Side-chain substitutions in a minibinder against an archaeal ester cyclase

The target was an ester cyclase from Archaea.

Target sequence: MIDSVERKIFSLIDENKAIGRKMMEAVNKQDLDALDDLLVPEYMNKQLKLQSREDLKEILRRQYKGMPDVHRTLEDIIADENSVWIKVTITGTHTGEYRGIAPTGKKYVMEAVPHYRIVDGKIVEGWSVWNPLDLFKQLGVIEYNGFPDEIIQPI

Starting binder sequence: GLSPKEFKIFLYLIDNAKNEEMAELVIEAFAFASFYVDPDDPRDREFLEKAQAKLKKLKEEKQ

This is the structural model for those sequences.
Amino acid sequence: MIDSVERKIFSLIDENKAIGRKMMEAVNKQDLDALDDLLVPEYMNKQLKLQSREDLKEILRRQYKGMPDVHRTLEDIIADENSVWIKVTITGTHTGEYRGIAPTGKKYVMEAVPHYRIVDGKIVEGWSVWNPLDLFKQLGVIEYNGFPDEIIQPI
Amino acid sequence: GLSPKEFKIFLYLIDNAKNEEMAELVIEAFAFASFYVDPDDPRDREFLEKAQAKLKKLKEEKQ
Repeated sequence: MIDSVERKIFSLIDENKAIGRKMMEAVNKQDLDALDDLLVPEYMNKQLKLQSREDLKEILRRQYKGMPDVHRTLEDIIADENSVWIKVTITGTHTGEYRGIAPTGKKYVMEAVPHYRIVDGKIVEGWSVWNPLDLFKQLGVIEYNGFPDEIIQPI
Repeated sequence: GLSPKEFKIFLYLIDNAKNEEMAELVIEAFAFASFYVDPDDPRDREFLEKAQAKLKKLKEEKQ
């Protein structure tokens, strides 16, 4: 017999996975208004120095501008009662100006693992693991052989 | 944390950022690759100071 505390934890895990899926769906649809239902207004991300949900929307708008066909494929998802981890493959083509980088026309493929801390059914904090040097290499901003041992400037 | 080679790449990227938006992107990428930026750590402070100086220079050139 599973006690009532264990049943509540399993229900939270399922709810937190659903929040993670809804987040990826909203971002893929480029439906930034849907984030109002998923994130608290004071959402933070220390890696990006974001202090609000509106700051996250601006980061995403910049991505959509440079990479209007960006798509996140959900590869795996795990959660506990307080958080969700999501493994995604991110694909697209750099056809617009991205964050001050003129369009290169290059296709890219990246892996990322966003993590969201969840309180009372809302995302309060985000964090992620991804390799930004790999993106810069794919876009031609820098060149190197695998792991960075030496910088080879773009021609 | 960043390897010494990765840190040198970020110094190169910030020194060669062509505009404010690229400099901001490099700063964000540094934070992602480091997992945590500590302004009291001498390496992280060196990068942050170069990034701040670069942003100031780029803002002045835009004017």

All structures and binding changes described here were predicted by computation, not observed in experiments.

The first mutant changed binder alanine 29 and phenylalanine 35 to leucine, and its predicted affinity was diminished. Ala29 had rested on target Pro132 and Phe136, and Phe35 on target Trp127 and Val129. The mutant could not be placed reliably, and neither substitution could be blamed alone.

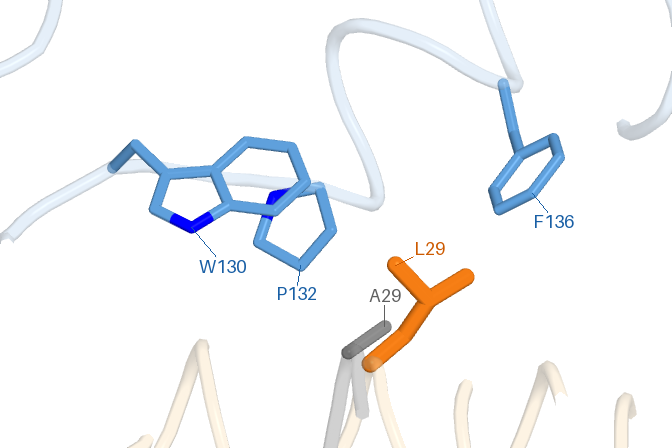
Alanine 29 to leucine near target Trp130, Pro132 and Phe136, with the old side chain gray, the new one orange and target residues blue. Here and below, any dashes link polar atoms that lie close in one sampled model; a bond that most other predictions lack is treated as absent in the text.

Under the substitution of leucine 25 to proline, predicted binding was worse. Leu25, in the binder's second helix, had lain against target Tyr98, Arg99 and Phe136. No dependable complex emerged. Proline lacks a backbone amide hydrogen, so it probably disturbed the helix as well as removing hydrophobic surface.

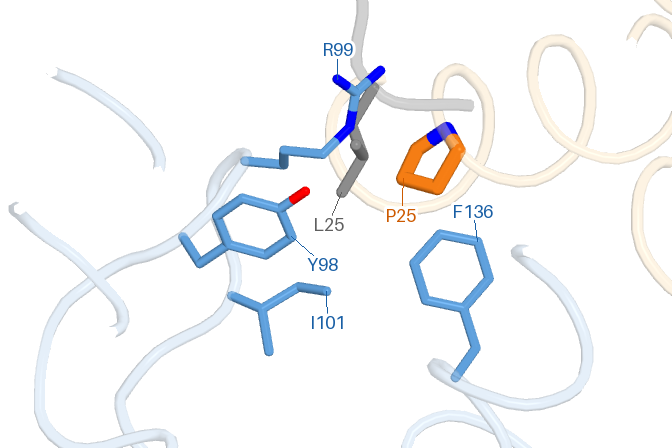
Leucine 25 to proline near target Tyr98, Arg99 and Phe136.

With glutamate 21 to aspartate, the computed affinity fell. Binder Glu21 had leaned on target Arg99. A shorter side chain might not reach it, but the mutant's position was uncertain and the contacts did not establish a cause.

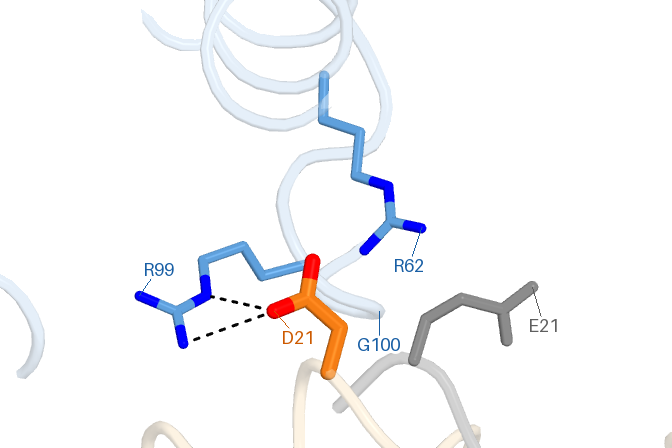
Glutamate 21 to aspartate near target Arg99 and Gly100.

Glutamate 28 to tyrosine left predicted affinity below that of the parent sequence, with no clear binding geometry. Binder Glu28 had touched target Leu48 and formed a salt bridge with target Arg99. A neutral ring cannot pair charges, which plausibly explained the decline.

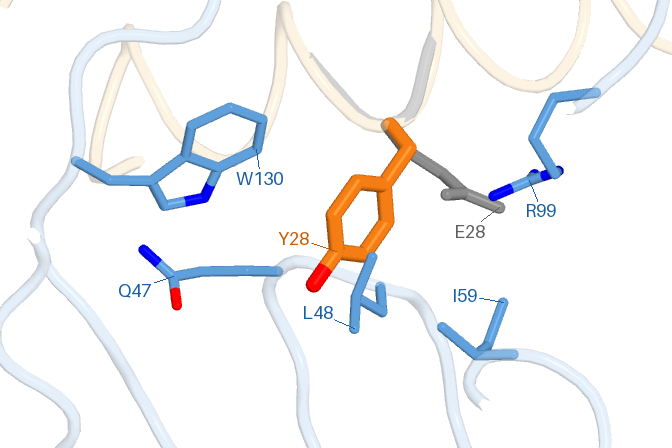
Glutamate 28 to tyrosine, overlaid on the parent complex near target Leu48 and Arg99.

After asparagine 19 to histidine, modelled binding was poorer. Asn19, in the loop between the binder's helices, had hydrogen-bonded to the backbone of target Gly100. The bulkier ring may not have reproduced that bond, although no trustworthy structure was available to show it.

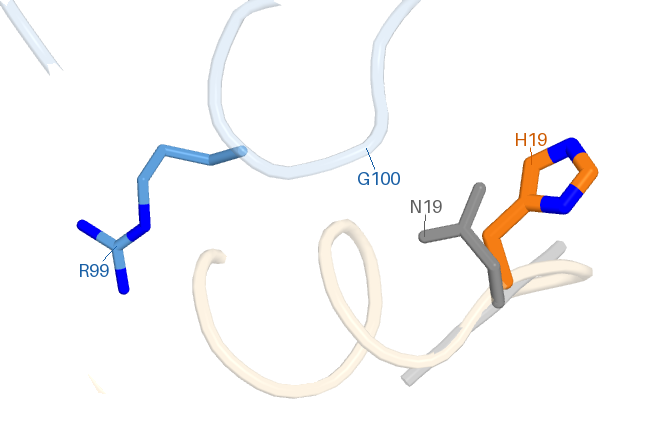
Asparagine 19 to histidine, overlaid on the parent complex near target Arg99 and Gly100.

With lysine 5 to asparagine, tyrosine 12 to leucine, leucine 13 to threonine and glutamate 28 to aspartate, predicted affinity dropped. In the binder's first helix, Lys5 had only grazed target Asp149, but Tyr12 and Leu13 had covered target Ile142, with Leu13 also reaching target Phe136. Thinning this hydrophobic cover or shortening the acid at 28 could have been responsible, but the complex was left undefined.

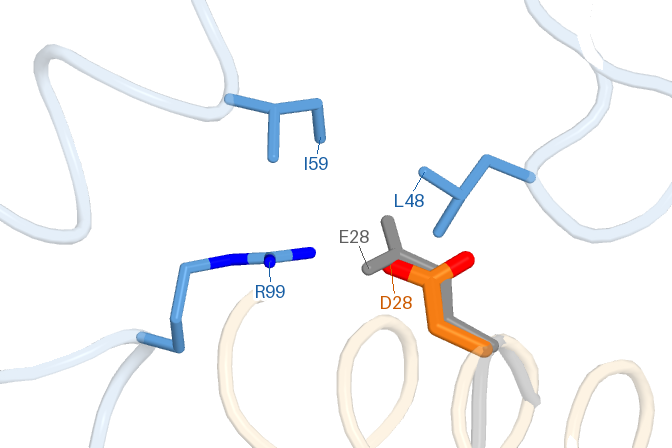
Glutamate 28 to aspartate, overlaid on the parent complex near target Leu48 and Arg99.

The mutant combining lysine 5 to glutamate with phenylalanine 32 to aspartate had diminished computed affinity and no settled placement. Binder Phe32 had sat against target Gln47, Leu48 and Trp130. Burying a carboxylate there would probably be costly, though the charge reversal at 5 was not tested separately.

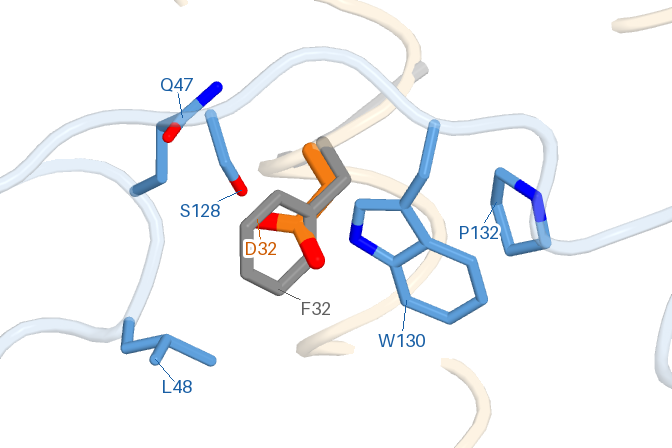
Phenylalanine 32 to aspartate, overlaid on the parent complex near target Gln47, Leu48 and Trp130.

Under the paired substitutions phenylalanine 32 to isoleucine and alanine 33 to glutamine, predicted binding was far better. Binder Ile32 kept target Leu48 and Trp130 and exchanged Gln47 for Pro132. Where binder Ala33 had met only target Pro132, Gln33 also lay against Leu133 and hydrogen-bonded to Asn131 and the Leu133 backbone. Its long amide side chain apparently reached polar groups that a methyl could not satisfy, but the credit belonged to the pair. This mutant became the parent sequence.

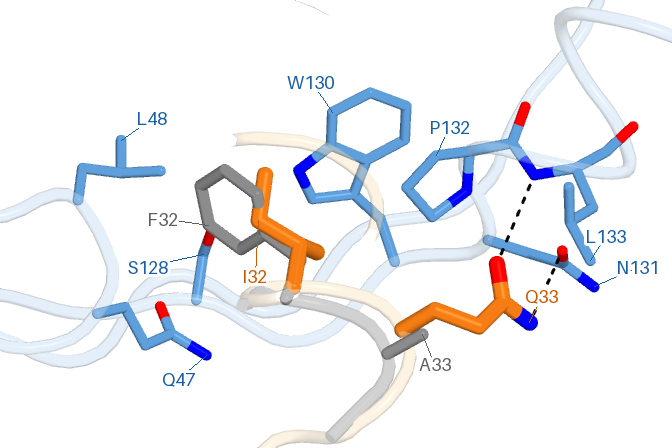
Phenylalanine 32 to isoleucine and alanine 33 to glutamine near target Trp130, Asn131, Pro132 and Leu133.

With glutamate 28 to tryptophan, modelled affinity fell steeply, and the binder had no reliable position. As with tyrosine, an aromatic ring replaced the charged partner of target Arg99, suggesting that added surface could not compensate for the salt bridge.

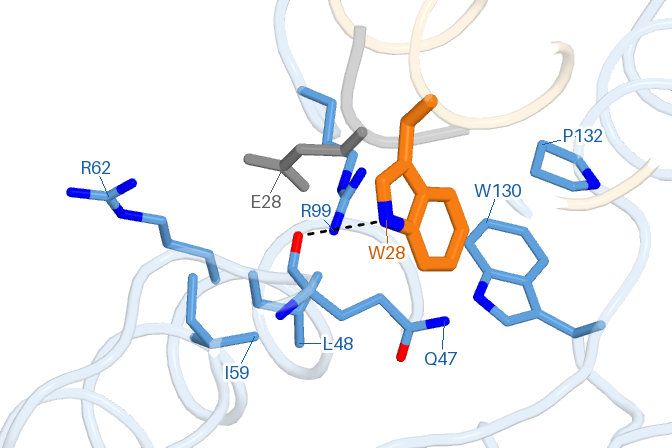
Glutamate 28 to tryptophan near target Leu48, Arg99 and Trp130.

Lysine 5 to arginine, leucine 13 to tyrosine, glutamate 28 to tryptophan and alanine 31 to serine together greatly diminished predicted affinity, giving no credible complex. In the parent sequence, Lys5 had lacked a steady partner, Ala31 had brushed target Gln47, and Leu13 had contacted target Phe136. The tryptophan, already damaging alone, was probably sufficient to explain the loss.

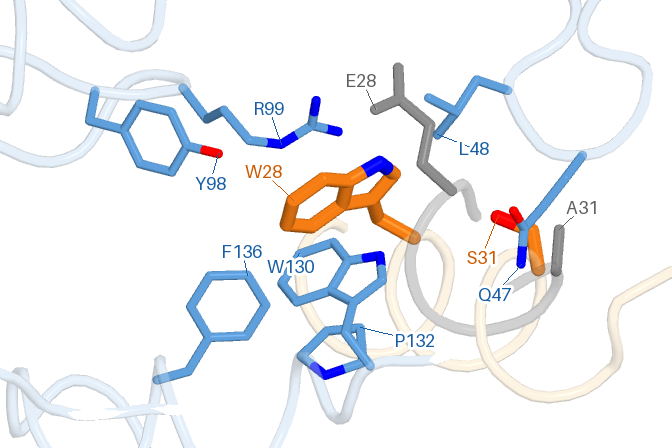
Glutamate 28 to tryptophan and alanine 31 to serine near target Gln47, Leu48 and Arg99.

After leucine 25 to phenylalanine, computed binding was better. The ring kept leucine's contacts with target Tyr98, Arg99, Ile101 and Phe136 and extended to Trp130, apparently filling this largely hydrophobic site more completely. Binder Met22 also gained packing against target Gly100 and Ile101, while binder Ile32 lost target Leu48. Phe25 was carried into the parent sequence.

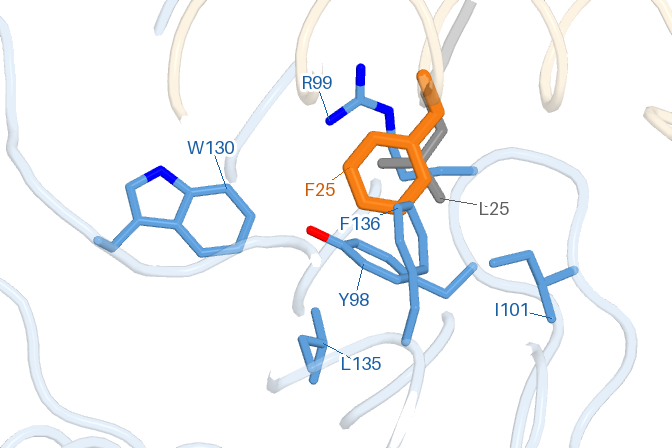
Leucine 25 to phenylalanine near target Tyr98, Ile101, Trp130 and Phe136.

With glutamate 28 to lysine and glutamine 33 to arginine, predicted affinity fell sharply, and the binding geometry became uncertain. Lysine would set a positive charge beside target Arg99, and arginine might not reproduce glutamine's hydrogen bonds to target Asn131 and Leu133. Either could have contributed.

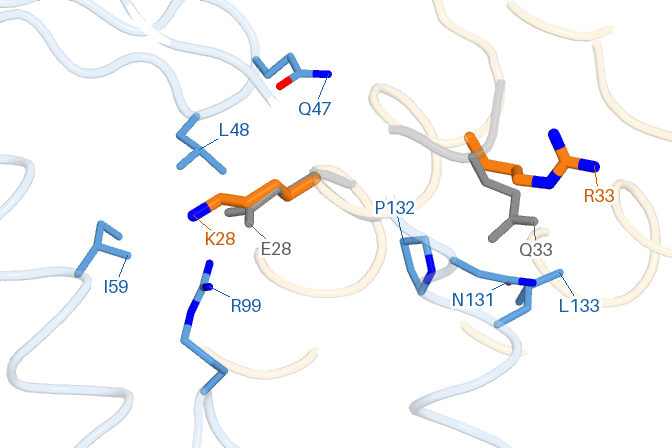
Glutamine 33 to arginine and glutamate 28 to lysine, overlaid on the parent complex near target Arg99, Asn131 and Leu133.

Lysine 18 to proline reduced modelled affinity relative to the parent sequence. In the binder's loop, Lys18 had rested on target Ile155 and hydrogen-bonded to its backbone, whereas proline, which has no donor, made no lasting contact. Binder Asn19 and Phe35 also lost packing against target Gly100 and Val129, respectively, perhaps because the stiffer loop shifted the binder.

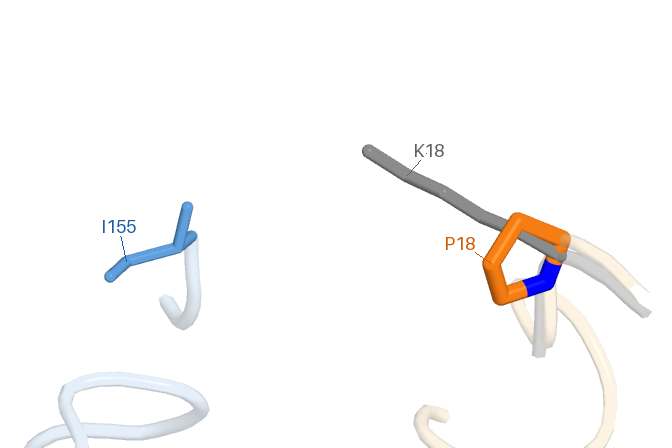
Lysine 18 to proline near target Ile155.

Under glutamate 21 to aspartate, now made in the current parent sequence, predicted binding was essentially unaffected. The shorter side chain gave up target Arg99 and Gly100 and remained near the like charge of target Glu97. The lost contacts seemed to matter little in this background, and the substitution was not retained.

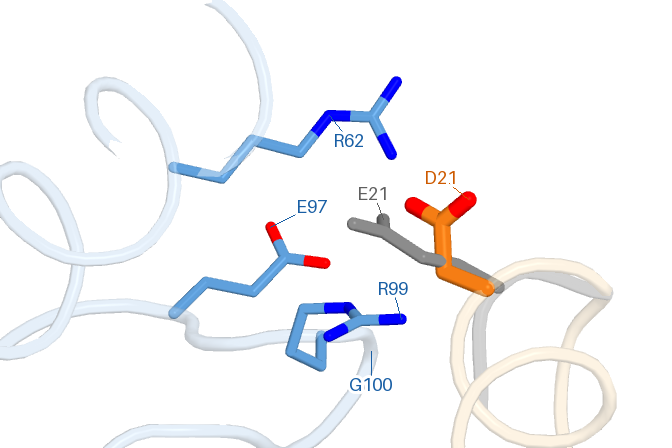
Glutamate 21 to aspartate near target Glu97, Arg99 and Gly100.

With glutamate 6 to methionine, phenylalanine 25 to leucine, glutamate 28 to aspartate and glutamine 33 to leucine, computed affinity fell greatly. Binder Met6 still met target Leu133, and Asp28 preserved the salt bridge. However, binder Leu25 no longer reached target Trp130, and Leu33 touched target Asn131, Pro132 and Leu133 without hydrogen bonding. Elsewhere, binder Ile32 regained target Leu48 and Ile9 lost target Ile142. The smaller residue at 25 and the missing hydrogen bonds were the likeliest costs.

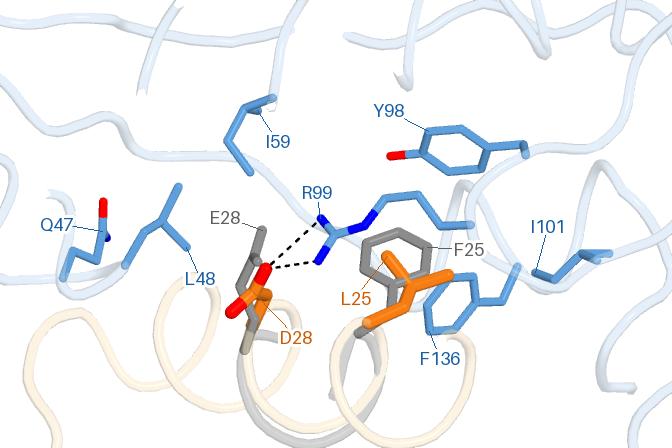
Phenylalanine 25 to leucine and glutamate 28 to aspartate near target Leu48, Tyr98, Arg99 and Phe136.

For lysine 5 to glycine, phenylalanine 10 to methionine, asparagine 19 to glutamate and phenylalanine 35 to valine, predicted affinity was much diminished. Binder Glu19 lost the hydrogen bond to target Gly100 and lay near target Glu97, where repulsion was likely. Binder Val35 only skimmed target Trp127, Met10 kept target Leu133, and Gly5 may have loosened the first helix. New contacts from binder Glu6 and Ile9 to target Pro148 did not offset the combined changes.

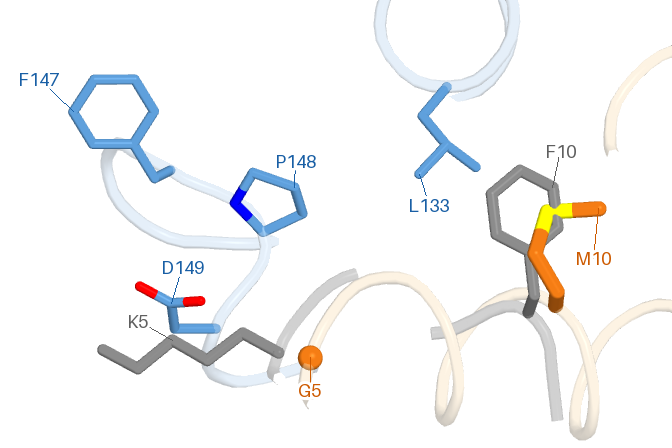
Lysine 5 to glycine and phenylalanine 10 to methionine near target Leu133, Pro148 and Asp149.

Under isoleucine 9 to aspartate, glutamate 21 to aspartate, alanine 29 to serine and phenylalanine 35 to glycine, modelled binding was better. Binder Asp9 kept target Ile142 and traded Ile151 for Leu133, while binder Ser29 remained on target Pro132 and Phe136. Binder Asp21 again lost its packing, and Gly35 relinquished target Trp127 and Val129. These contacts did not explain the gain. All four substitutions entered the parent sequence.

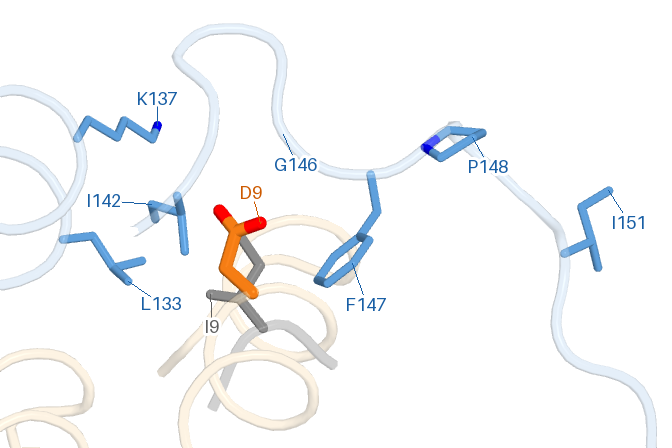
Isoleucine 9 to aspartate near target Leu133, Ile142 and Ile151.

With asparagine 19 to threonine, aspartate 21 to leucine, phenylalanine 25 to glutamine and glutamine 33 to isoleucine, predicted affinity dropped steeply, and no arrangement could be trusted. Leucine removed a like charge near target Glu97, but any benefit was probably outweighed by a polar group in the hydrophobic site at 25 and the loss of the binder's hydrogen-bonding amides at 19 and 33.

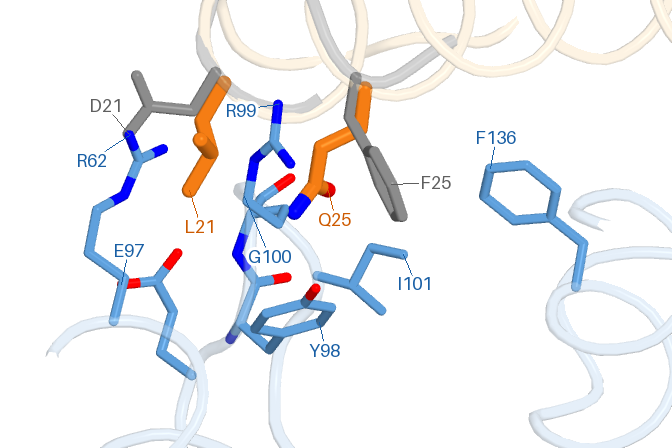
Phenylalanine 25 to glutamine and aspartate 21 to leucine, overlaid on the parent complex near target Glu97, Tyr98, Arg99 and Phe136.

Serine 29 to phenylalanine left computed affinity far below that of the parent sequence. The ring added target Trp130 and Leu135 to the existing contacts with Pro132 and Phe136. Yet binder Met22 lost its backbone hydrogen bond with target Arg99, and binder Gln33 its bond to the target Leu133 backbone. The extra bulk probably wedged the helix away from those partners.

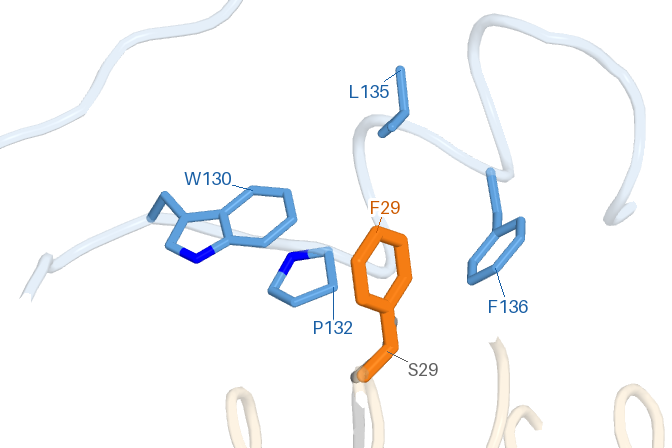
Serine 29 to phenylalanine near target Trp130, Pro132, Leu135 and Phe136.

The best design carried Asp9, Asp21, Phe25, Ser29, Ile32, Gln33 and Gly35. It had a confidently modelled interface and was predicted to bind far better than the starting binder.

Final binder sequence: GLSPKEFKDFLYLIDNAKNEDMAEFVIESFAIQSGYVDPDDPRDREFLEKAQAKLKKLKEEKQ

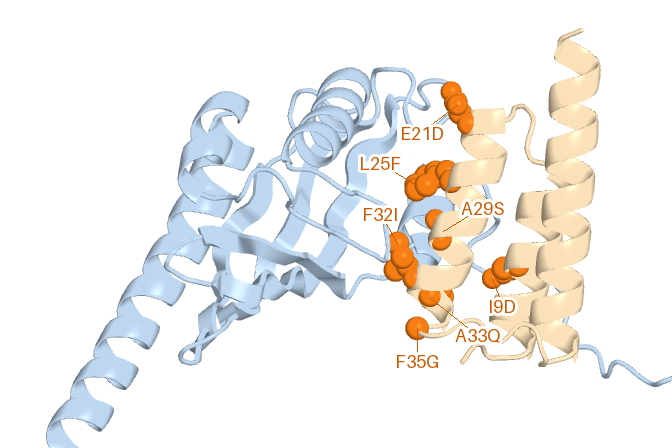
The final complex, with the target pale blue, the binder pale orange and side chains that differ from the start as orange spheres.

The predictions favored a binder whose second helix carried most of the interface. Position 25 was best served by an aromatic ring among target Tyr98, Ile101, Trp130 and Phe136, position 28 by an acid paired with target Arg99, and position 29 by a small side chain against target Pro132. Isoleucine at 32 and glutamine at 33 were favored together, the former lying on target Trp130 and the latter hydrogen-bonding to target Asn131 and Leu133. Around this core, binder Asn19 and Met22 held the target backbone at Gly100 and Arg99, and binder Phe10, Tyr12 and Leu13 covered the hydrophobic surface of target Leu133, Phe136 and Ile142. The ring at binder position 35 was dispensable in at least one combination.

The predictions disfavored proline at binder positions 18 and 25, histidine at 19, aromatic residues at 28 and bulk at 29, even where it added contacts. Less certainly, because the evidence came from combined substitutions, they argued against an acid at 19 or 32, a polar side chain at 25, a positive charge at 28 and replacement of the glutamine at 33.